Interviewer: What is the target, and where does the binder sit?

Designer: It is a DUF1292 domain-containing protein from Halanaerobium, possibly a single domain of it. A nanobody is modelled against a site of strands and loops that mixes hydrophobic and acidic residues. All the structures and binding effects here are computed predictions, not laboratory measurements.

Interviewer: The target sequence is: MSDGQFWIDEEKKQLVLSDGESESRFYIEDDLIIEGTKYLIIVDSEGDEDTAATVIKIINEGGEELIAPVEDEEEFKKVKHEYTTKG

The starting nanobody is: EVQLLESGGGEVQPGGSLRLSCAASGFTFSDAFLSWYRQAPGKQREWVSTILLTSHTQYAESVKGRFTISRDNAKNTLYLQMSSLRAEDTAVYYCAKIMVYPRLGGGDPERPAYWGQGTLVTVKP

Structure prediction before any mutation:
């Protein structure tokens, strides 16, 4: 079984990716639920002022939580619209 | 339609270097989760390296410090820079598109859904 997996650090509000040896951490800037799907807006904690936010989604499959990229352009537009209209 | 096409394989002496490329189309490349796998003759296919999100990279223990995964979003191309090559690195190398990445404590950590046809790397003894 590989140690490479994700988890949420609730105290720091970060998404953490790990390979068992090192970690990459992303600030969770916001989360949204659109039509029952949860999306996270994240920014690399090691990034600079030019680092863009990234959108990912959380999926449940057979009782497991998974993350996936938002690869569909129409889906991304919905997330962007909801995010920009959220105060 | 998702297409992945590997190239850059060949013969190399021990200690040598090669850079593999994977040209991708049919999906939004910049947001994709992508991996390299390899299969030596008579062996099961094994995971080599994964790139997630903006810059999170992961490597199999056997290749850490010798291989570097990267991507060029402008060219829709994934790379594997291999150095300090050894005979045991001989294999057909495949790039793969990963659809999901599991939470800690889940099942298999990566689930490739699309594969290329492979490019052969031979490291001479």
């Amino acid at each position: 079984m590989s140690d490479g997996q994700f988890w949420i650090d609730e105290e720091k509000k970060q998404l953490v990716l790990s390979d068992g040896e090192s970690e990459s951490r992303f600030y969770i800037e916001d989360d949204l639920i659109i039509e029952g799907t949860k999306y996270l807006i994240i920014v690399d904690s090691e990034g600079d002022e030019d680092t863009a936010a990234t959108v990912i989604k959380i999926i449940n499959e057979g009782g497991e939580e998974l993350i996936a990229p938002v690869e569909d352009e129409e889906e991304f537009k919905k997330v962007k619209h909801e995010y920009t209209t959220k105060g | 339609e998702v297409q992945l096409l590997e190239s850059g394989g060949g013969e190399v002496q021990p200690g040598g270097s090669l850079r593999l490329s994977c040209a991708a189309s049919g999906f939004t490349f910049s947001d994709a989760f992508l991996s390299w796998y390899r299969q030596a003759p008579g062996k099961q296919r094994e995971w080599v390296s994964t790139i997630l999100l903006t810059s999170h990279t992961q490597y199999a223990e056997s290749v850490k410090g010798r291989f570097t995964i990267s991507r060029d979003n402008a060219k829709n191309t994934l790379y594997l820079q291999m150095s300090s090559l050894r005979a045991e690195d001989t294999a057909v190398y495949y790039c793969a598109k990963i659809m999901v990445y599991p939470r800690l404590g889940g099942g298999d950590p990566e689930r490739p859904a699309y594969w290329g046809q492979g490019t052969l790397v031979t490291v001479k003894p």

Numbering is sequential along each chain, and each step is compared with the parent sequence, the best design so far. What does V100G/P109L in CDR3 do?

Designer: It is predicted to diminish binding sharply. Binder Val100 rests against target Leu66, and binder Pro109 against target Ser2. The variant cannot be placed reliably, so its contacts are unknown.

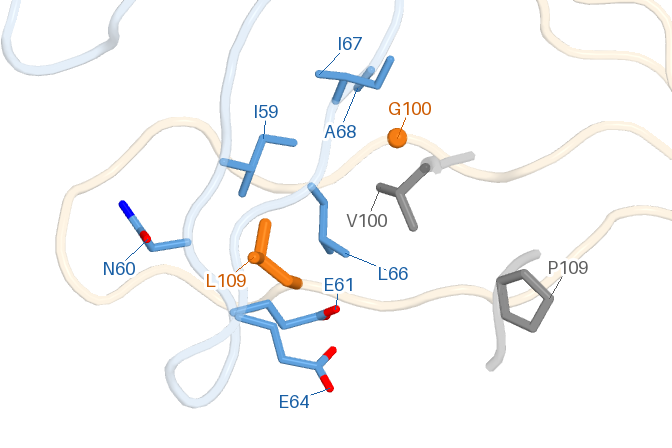
V100G/P109L overlaid on the parent pose, with old side chains gray, new ones orange, and target residues including Glu64 and Leu66 blue. The close-ups each come from a single predicted structure, whose polar contacts are dashed; a bond that most other predictions lack is treated as absent in the text.

Interviewer: And K97A/L104Y, also in CDR3?

Designer: Predicted binding diminishes greatly. Alanine cannot keep binder Lys97's salt bridge to target Glu71, and tyrosine may fit poorly where leucine meets target Gln5 and Trp7. No dependable pose emerges to check this.

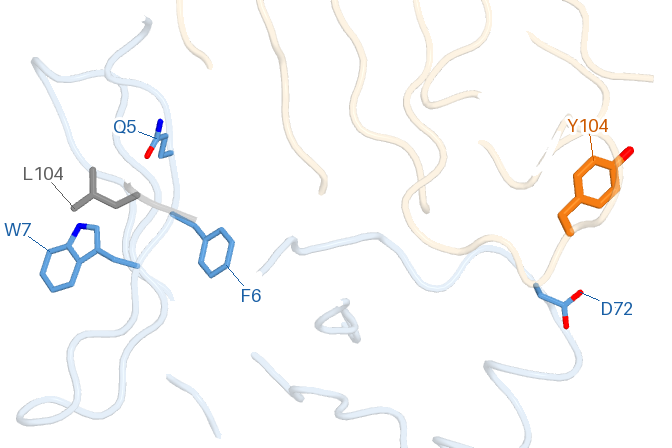
L104Y overlaid on the parent pose near target Gln5, Phe6 and Trp7.

Interviewer: What about P109I/R111W in that loop?

Designer: This pair is expected to diminish binding severely. It removes the rigid proline beside target Ser2 and a positive charge at the fringe of target Glu64. Either could matter, but the new arrangement is uncertain.

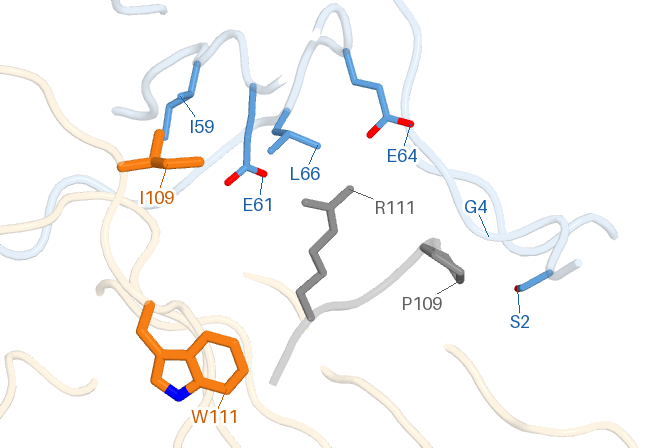
P109I/R111W overlaid on the parent pose near target Ser2, Glu64 and Leu66.

Interviewer: How does Y101I/R103G fare?

Designer: It is predicted to diminish binding greatly. Binder Tyr101 and Arg103 pair their backbones with target Ile67 and Glu65, respectively. Both cover target Phe6, and the arginine forms a salt bridge with target Glu65. Smaller residues probably undercut this CDR3 anchor, though the variant has no trustworthy pose.

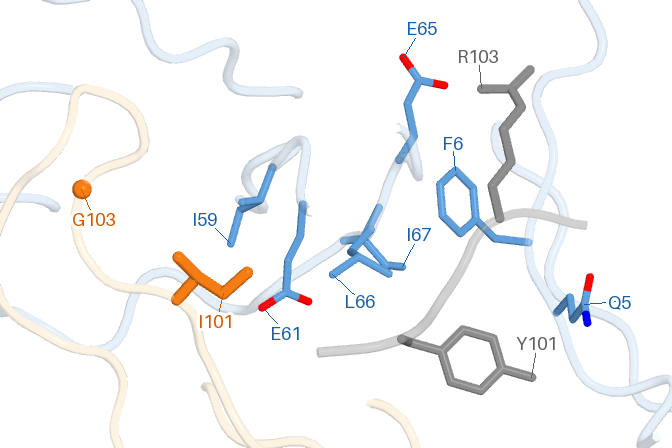
Y101I/R103G overlaid on the parent pose near target Phe6, Glu65 and Ile67.

Interviewer: What happens with Q58T/P112Y?

Designer: It is predicted to boost binding and becomes the parent sequence. In CDR3, Pro112 has no lasting contact, whereas tyrosine lies against target Leu66 and hydrogen-bonds to target Glu64. A ring with a hydroxyl suits that mixed surface. In CDR2, the shorter Thr58 gives up close contact with target Asp19. The replacements arrive together, so neither earns sole credit.

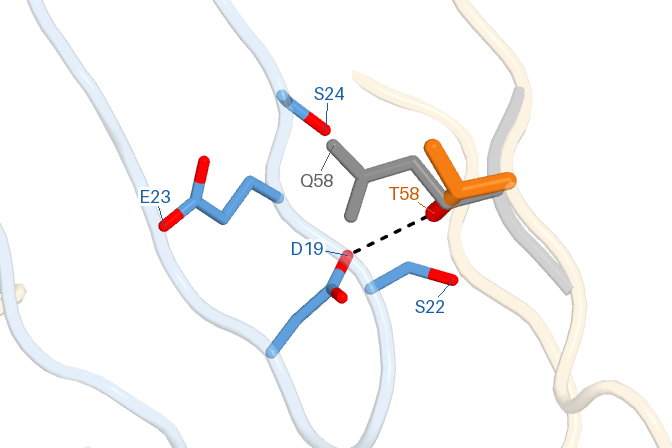
Q58T near target Asp19 and Ser24, with the old binder overlaid on the new pose.

Interviewer: And L52F/P102L?

Designer: Modelled binding diminishes steeply, with no reliable placement. Leu52 in CDR2 nestles against target Leu17 and Phe26, while Pro102 in CDR3 pairs its backbone with target Phe6. Larger side chains may crowd either spot.

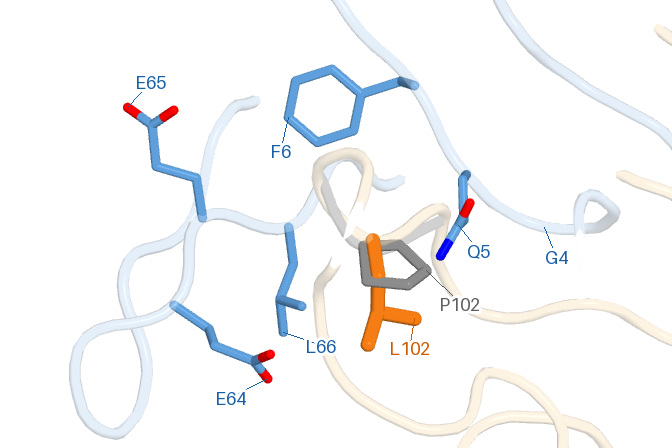
P102L near target Gly4, Phe6 and Leu66.

Interviewer: What does Y59E/P102A do?

Designer: This step is predicted to boost binding, and both replacements carry forward. Binder Ala102 keeps the backbone bond to target Phe6 and adds one to target Gly4, plausibly because alanine has the amide hydrogen that proline lacks. CDR2 position 59 bonds through its backbone to target Ser22 either way, so the contacts leave glutamate's contribution unexplained.

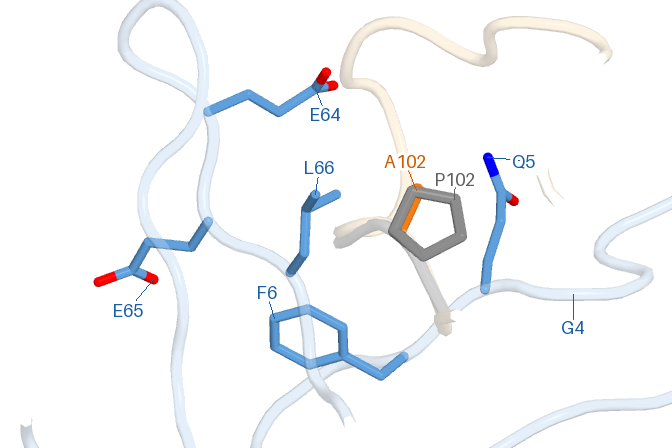
P102A beside target Gly4, Gln5 and Phe6.

Interviewer: How about F33H/L104H?

Designer: Expected binding is greatly diminished. Phe33 in CDR1 touches target Ile56, Ala68 and Pro69, and binder Leu104 leans on target Gln5 and Trp7. Histidine may be too polar for these patches, although the variant's pose is unresolved.

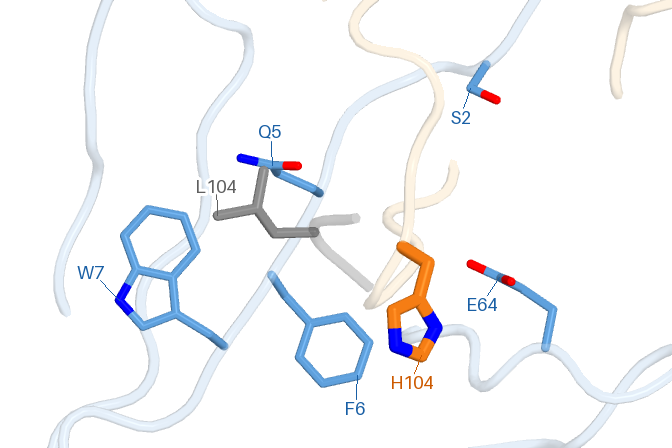
L104H near target Gln5, Phe6 and Trp7.

Interviewer: And A102T/L104M?

Designer: It is predicted to diminish binding sharply. Binder Thr102 retains the backbone bonds and adds contact with target Leu66, while binder Met104 keeps target Trp7 but loses Gln5. Threonine's branching or methionine's flexibility might unsettle the loop, but these modest contact changes do not explain so large a drop.

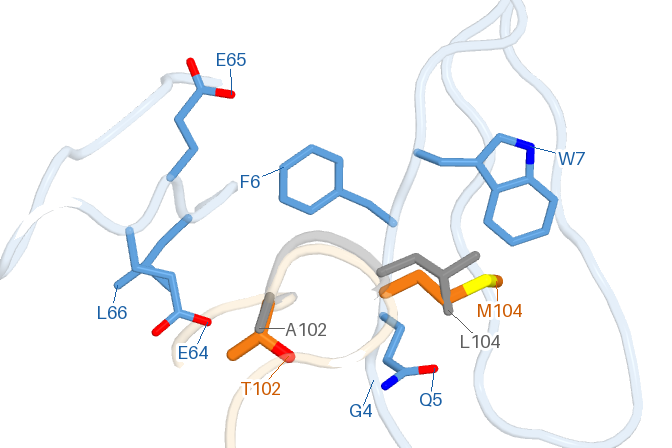
A102T/L104M among target Gln5, Trp7 and Leu66.

Interviewer: What comes of V100G/A102P?

Designer: The pair is predicted to boost binding, giving a new parent sequence. Binder Gly100 only grazes target Leu66, and the restored Pro102 takes up that contact while losing the backbone bond to target Gly4. Elsewhere, binder Ser35 gains a hydrogen bond to target Asp3, and framework Trp47 meets target Met1 and Ser2. Glycine may let the loop settle differently. Since V100G fared badly alongside P109L, its neighbours probably matter.

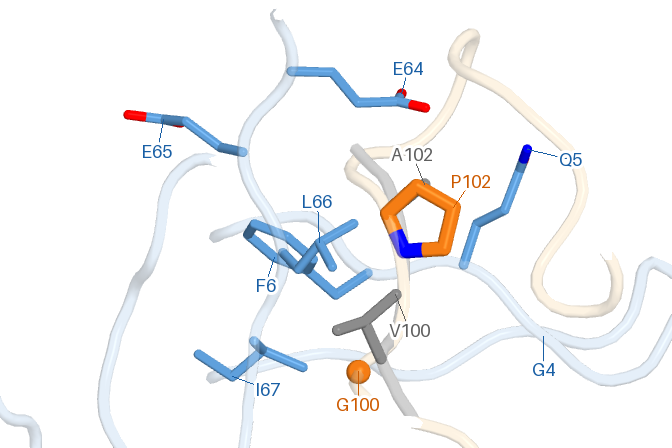
V100G/A102P near target Gly4, Phe6 and Leu66.

Interviewer: What does Y101I/R103G do in this background?

Designer: It diminishes predicted binding. Backbone pairing with target Ile67 and Glu65 survives, but isoleucine loses tyrosine's hydrogen bond to target Asp3. Glycine gives up the salt bridge to target Glu65 and the contact with target Phe6. The side chains seem to add something beyond backbone pairing.

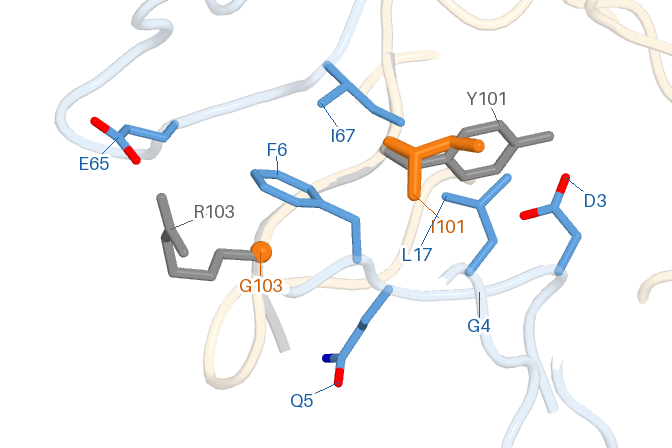
Y101I/R103G near target Asp3, Phe6, Glu65 and Ile67.

Interviewer: And L104H/Y112H?

Designer: Binding is predicted to diminish, and the pose shifts. Binder His104 hydrogen-bonds to target Gln5 but leaves Trp7. Binder His112 merely brushes target Glu61, where tyrosine engages target Glu61, Glu64 and Leu66. The added polar bond apparently cannot offset the lost packing.

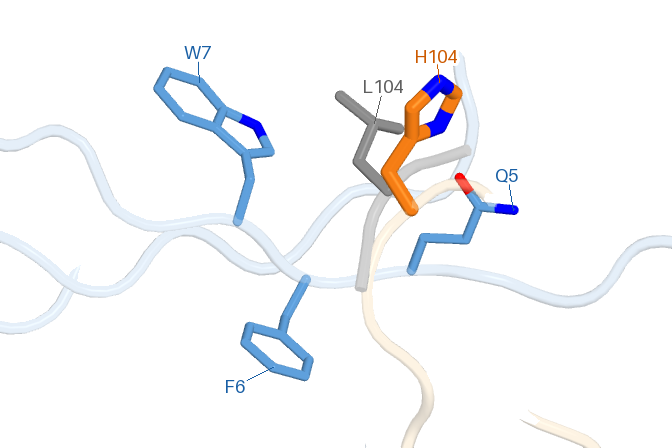
L104H beside target Gln5, Phe6 and Trp7.

Interviewer: What about H56F/T58S in CDR2?

Designer: That is expected to diminish binding. Binder His56 hydrogen-bonds to target Ser24 and touches target Phe26; phenylalanine, with no polar ring atoms, only rests against the serine. Binder Ser58 gains a hydrogen bond to target Asp19, but framework Trp47 loses contacts with the target's N-terminus.

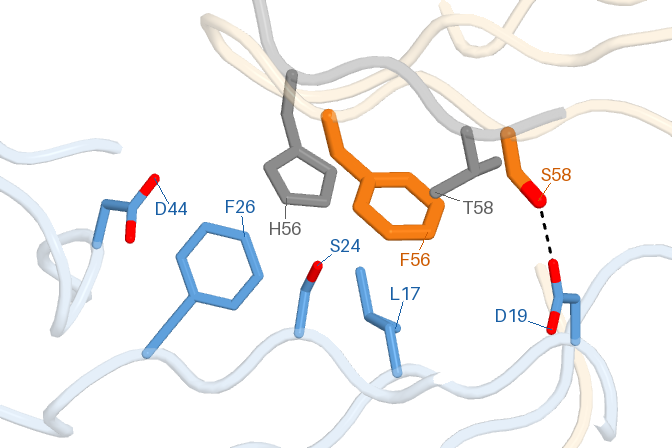
H56F/T58S near target Asp19, Ser24 and Phe26.

Interviewer: How does F33W/Y112P compare?

Designer: Computed binding diminishes greatly. Proline at binder position 112 surrenders tyrosine's packing and its hydrogen bond to target Glu64. The bulkier binder Trp33 trades target Pro69 for Ile67. The pose also moves, and binder Ser35 and Tyr37 release target Asp3, so the cost may be spread across the interface.

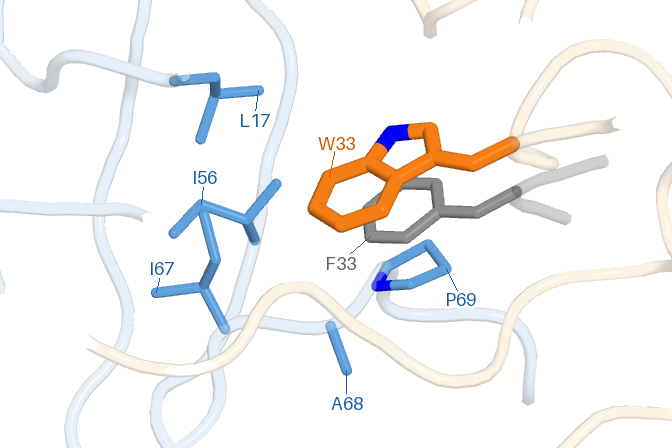
F33W near target Ile67, Ala68 and Pro69.

Interviewer: And T58S/G106A?

Designer: These replacements are predicted to diminish binding. Binder Ser58 again bonds to target Asp19. In CDR3, Ala106 touches target Glu64 but loses glycine's backbone bond to target Gln5, perhaps because the turn needs glycine's freedom.

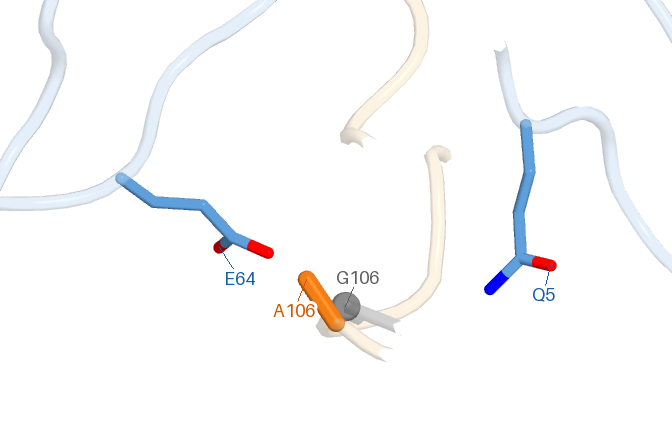
G106A with target Gln5 and Glu64.

Interviewer: What is the effect of S35T/K97R?

Designer: Predicted binding diminishes. Binder Arg97 preserves the salt bridge to target Glu71, but Thr35 in CDR1 loses serine's hydrogen bond to target Asp3, and framework Tyr37 and Trp47 lose theirs too. The extra methyl may disturb that polar cluster, though the larger arginine could contribute.

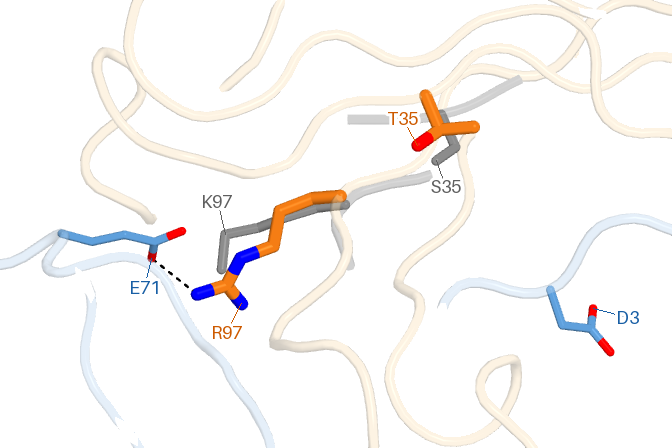
S35T/K97R with target Asp3 and Glu71.

Interviewer: How about H56T/Y101L?

Designer: It is predicted to diminish binding severely. Binder Thr56 scarcely reaches target Ser24 and loses Phe26. Binder Leu101 still meets target Gly4 and Ile67 but cannot supply tyrosine's hydrogen bond to target Asp3. Each replacement removes a ring bearing a polar group, which may account for the loss.

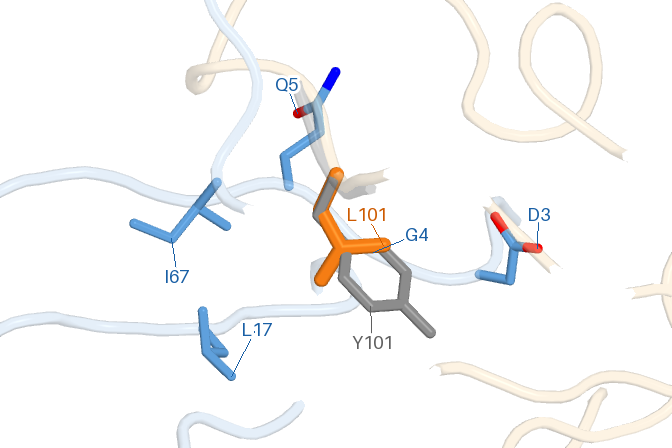
Y101L near target Asp3, Gly4 and Ile67.

Interviewer: And H56F/R103S?

Designer: Modelled binding is sharply diminished. Binder Phe56 touches target Leu17 and Ser18 but again lacks the hydrogen bond to target Ser24. Binder Ser103 stays against target Phe6 and Glu65 without a salt bridge. This suggests that contact alone cannot replace matching polarity and charge.

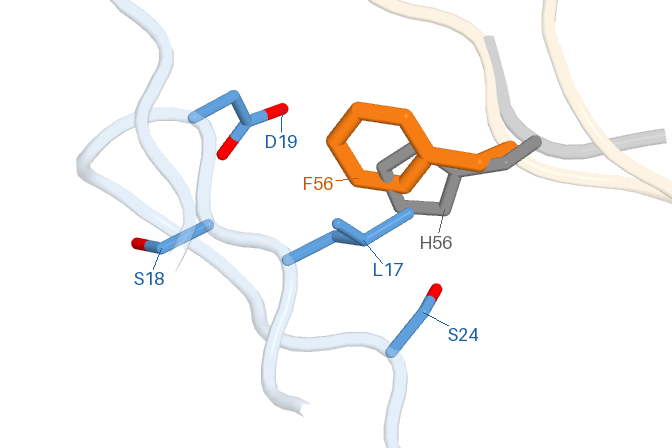
H56F near target Leu17, Ser18 and Ser24, with the old binder overlaid on the new pose.

Interviewer: What does Y101K/R103K do?

Designer: It is expected to diminish binding greatly, and no credible pose results. Lysine lacks the ring that binder Tyr101 lays against target Gly4 and Ile67, and the flat charged group that binder Arg103 offers target Glu65. Positive charge alone appears insufficient, even on this acidic target.

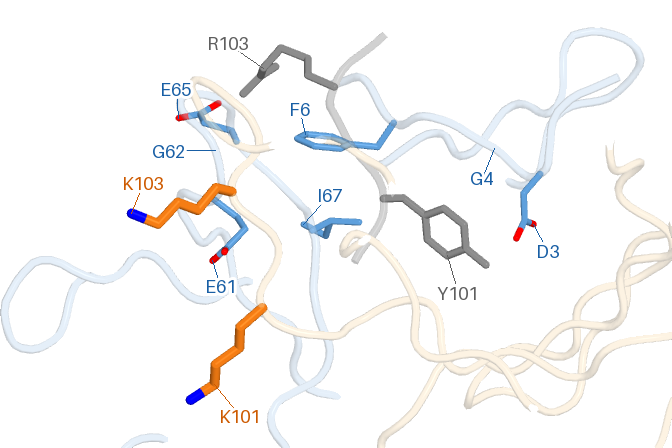
Y101K/R103K overlaid on the parent pose near target Asp3, Glu65 and Ile67.

Interviewer: Which design ranks highest overall?

Designer: The one carrying Q58T/Y59E/V100G/P112Y, a combination predicted to boost binding greatly over the start. Its sequence is: EVQLLESGGGEVQPGGSLRLSCAASGFTFSDAFLSWYRQAPGKQREWVSTILLTSHTTEAESVKGRFTISRDNAKNTLYLQMSSLRAEDTAVYYCAKIMGYPRLGGGDPERYAYWGQGTLVTVKP

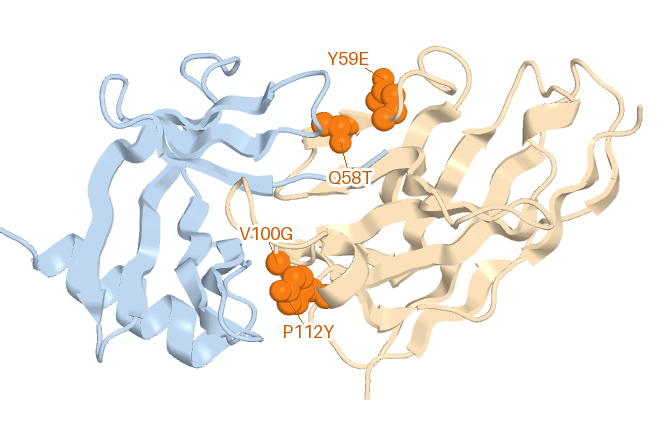
The whole final complex, with the target pale blue, the binder pale orange, and side chains that differ from the start as orange spheres.

Interviewer: So what does this target want from a binder?

Designer: The predictions favor a CDR3 whose backbone pairs with target Phe6, Glu65 and Ile67. Along that loop, they favor tyrosine at 101 for packing and hydrogen bonding, arginine at 103 for target Glu65, and leucine at 104 for target Gln5 and Trp7. Tyrosine at binder position 112 covers target Glu61, Glu64 and Leu66, and lysine at 97 pairs with target Glu71. Binder Gly100 with Pro102, along with Gly106 and Pro109, probably helps shape the loop.

Outside CDR3, they favor hydrophobic binder residues at 33, 52 and 53, facing target Pro69, Leu17 and Phe26, respectively. Polar partners matter too: binder His56 for target Ser24, and binder Ser35 with its framework neighbours for target Asp3.

They disfavor stripping the ring from binder position 101, removing arginine at 103, or exchanging leucine at 104 for tyrosine, histidine or methionine. Even conservative swaps such as S35T/K97R can cost predicted binding. Because every step pairs replacements, these preferences for single positions remain inferences.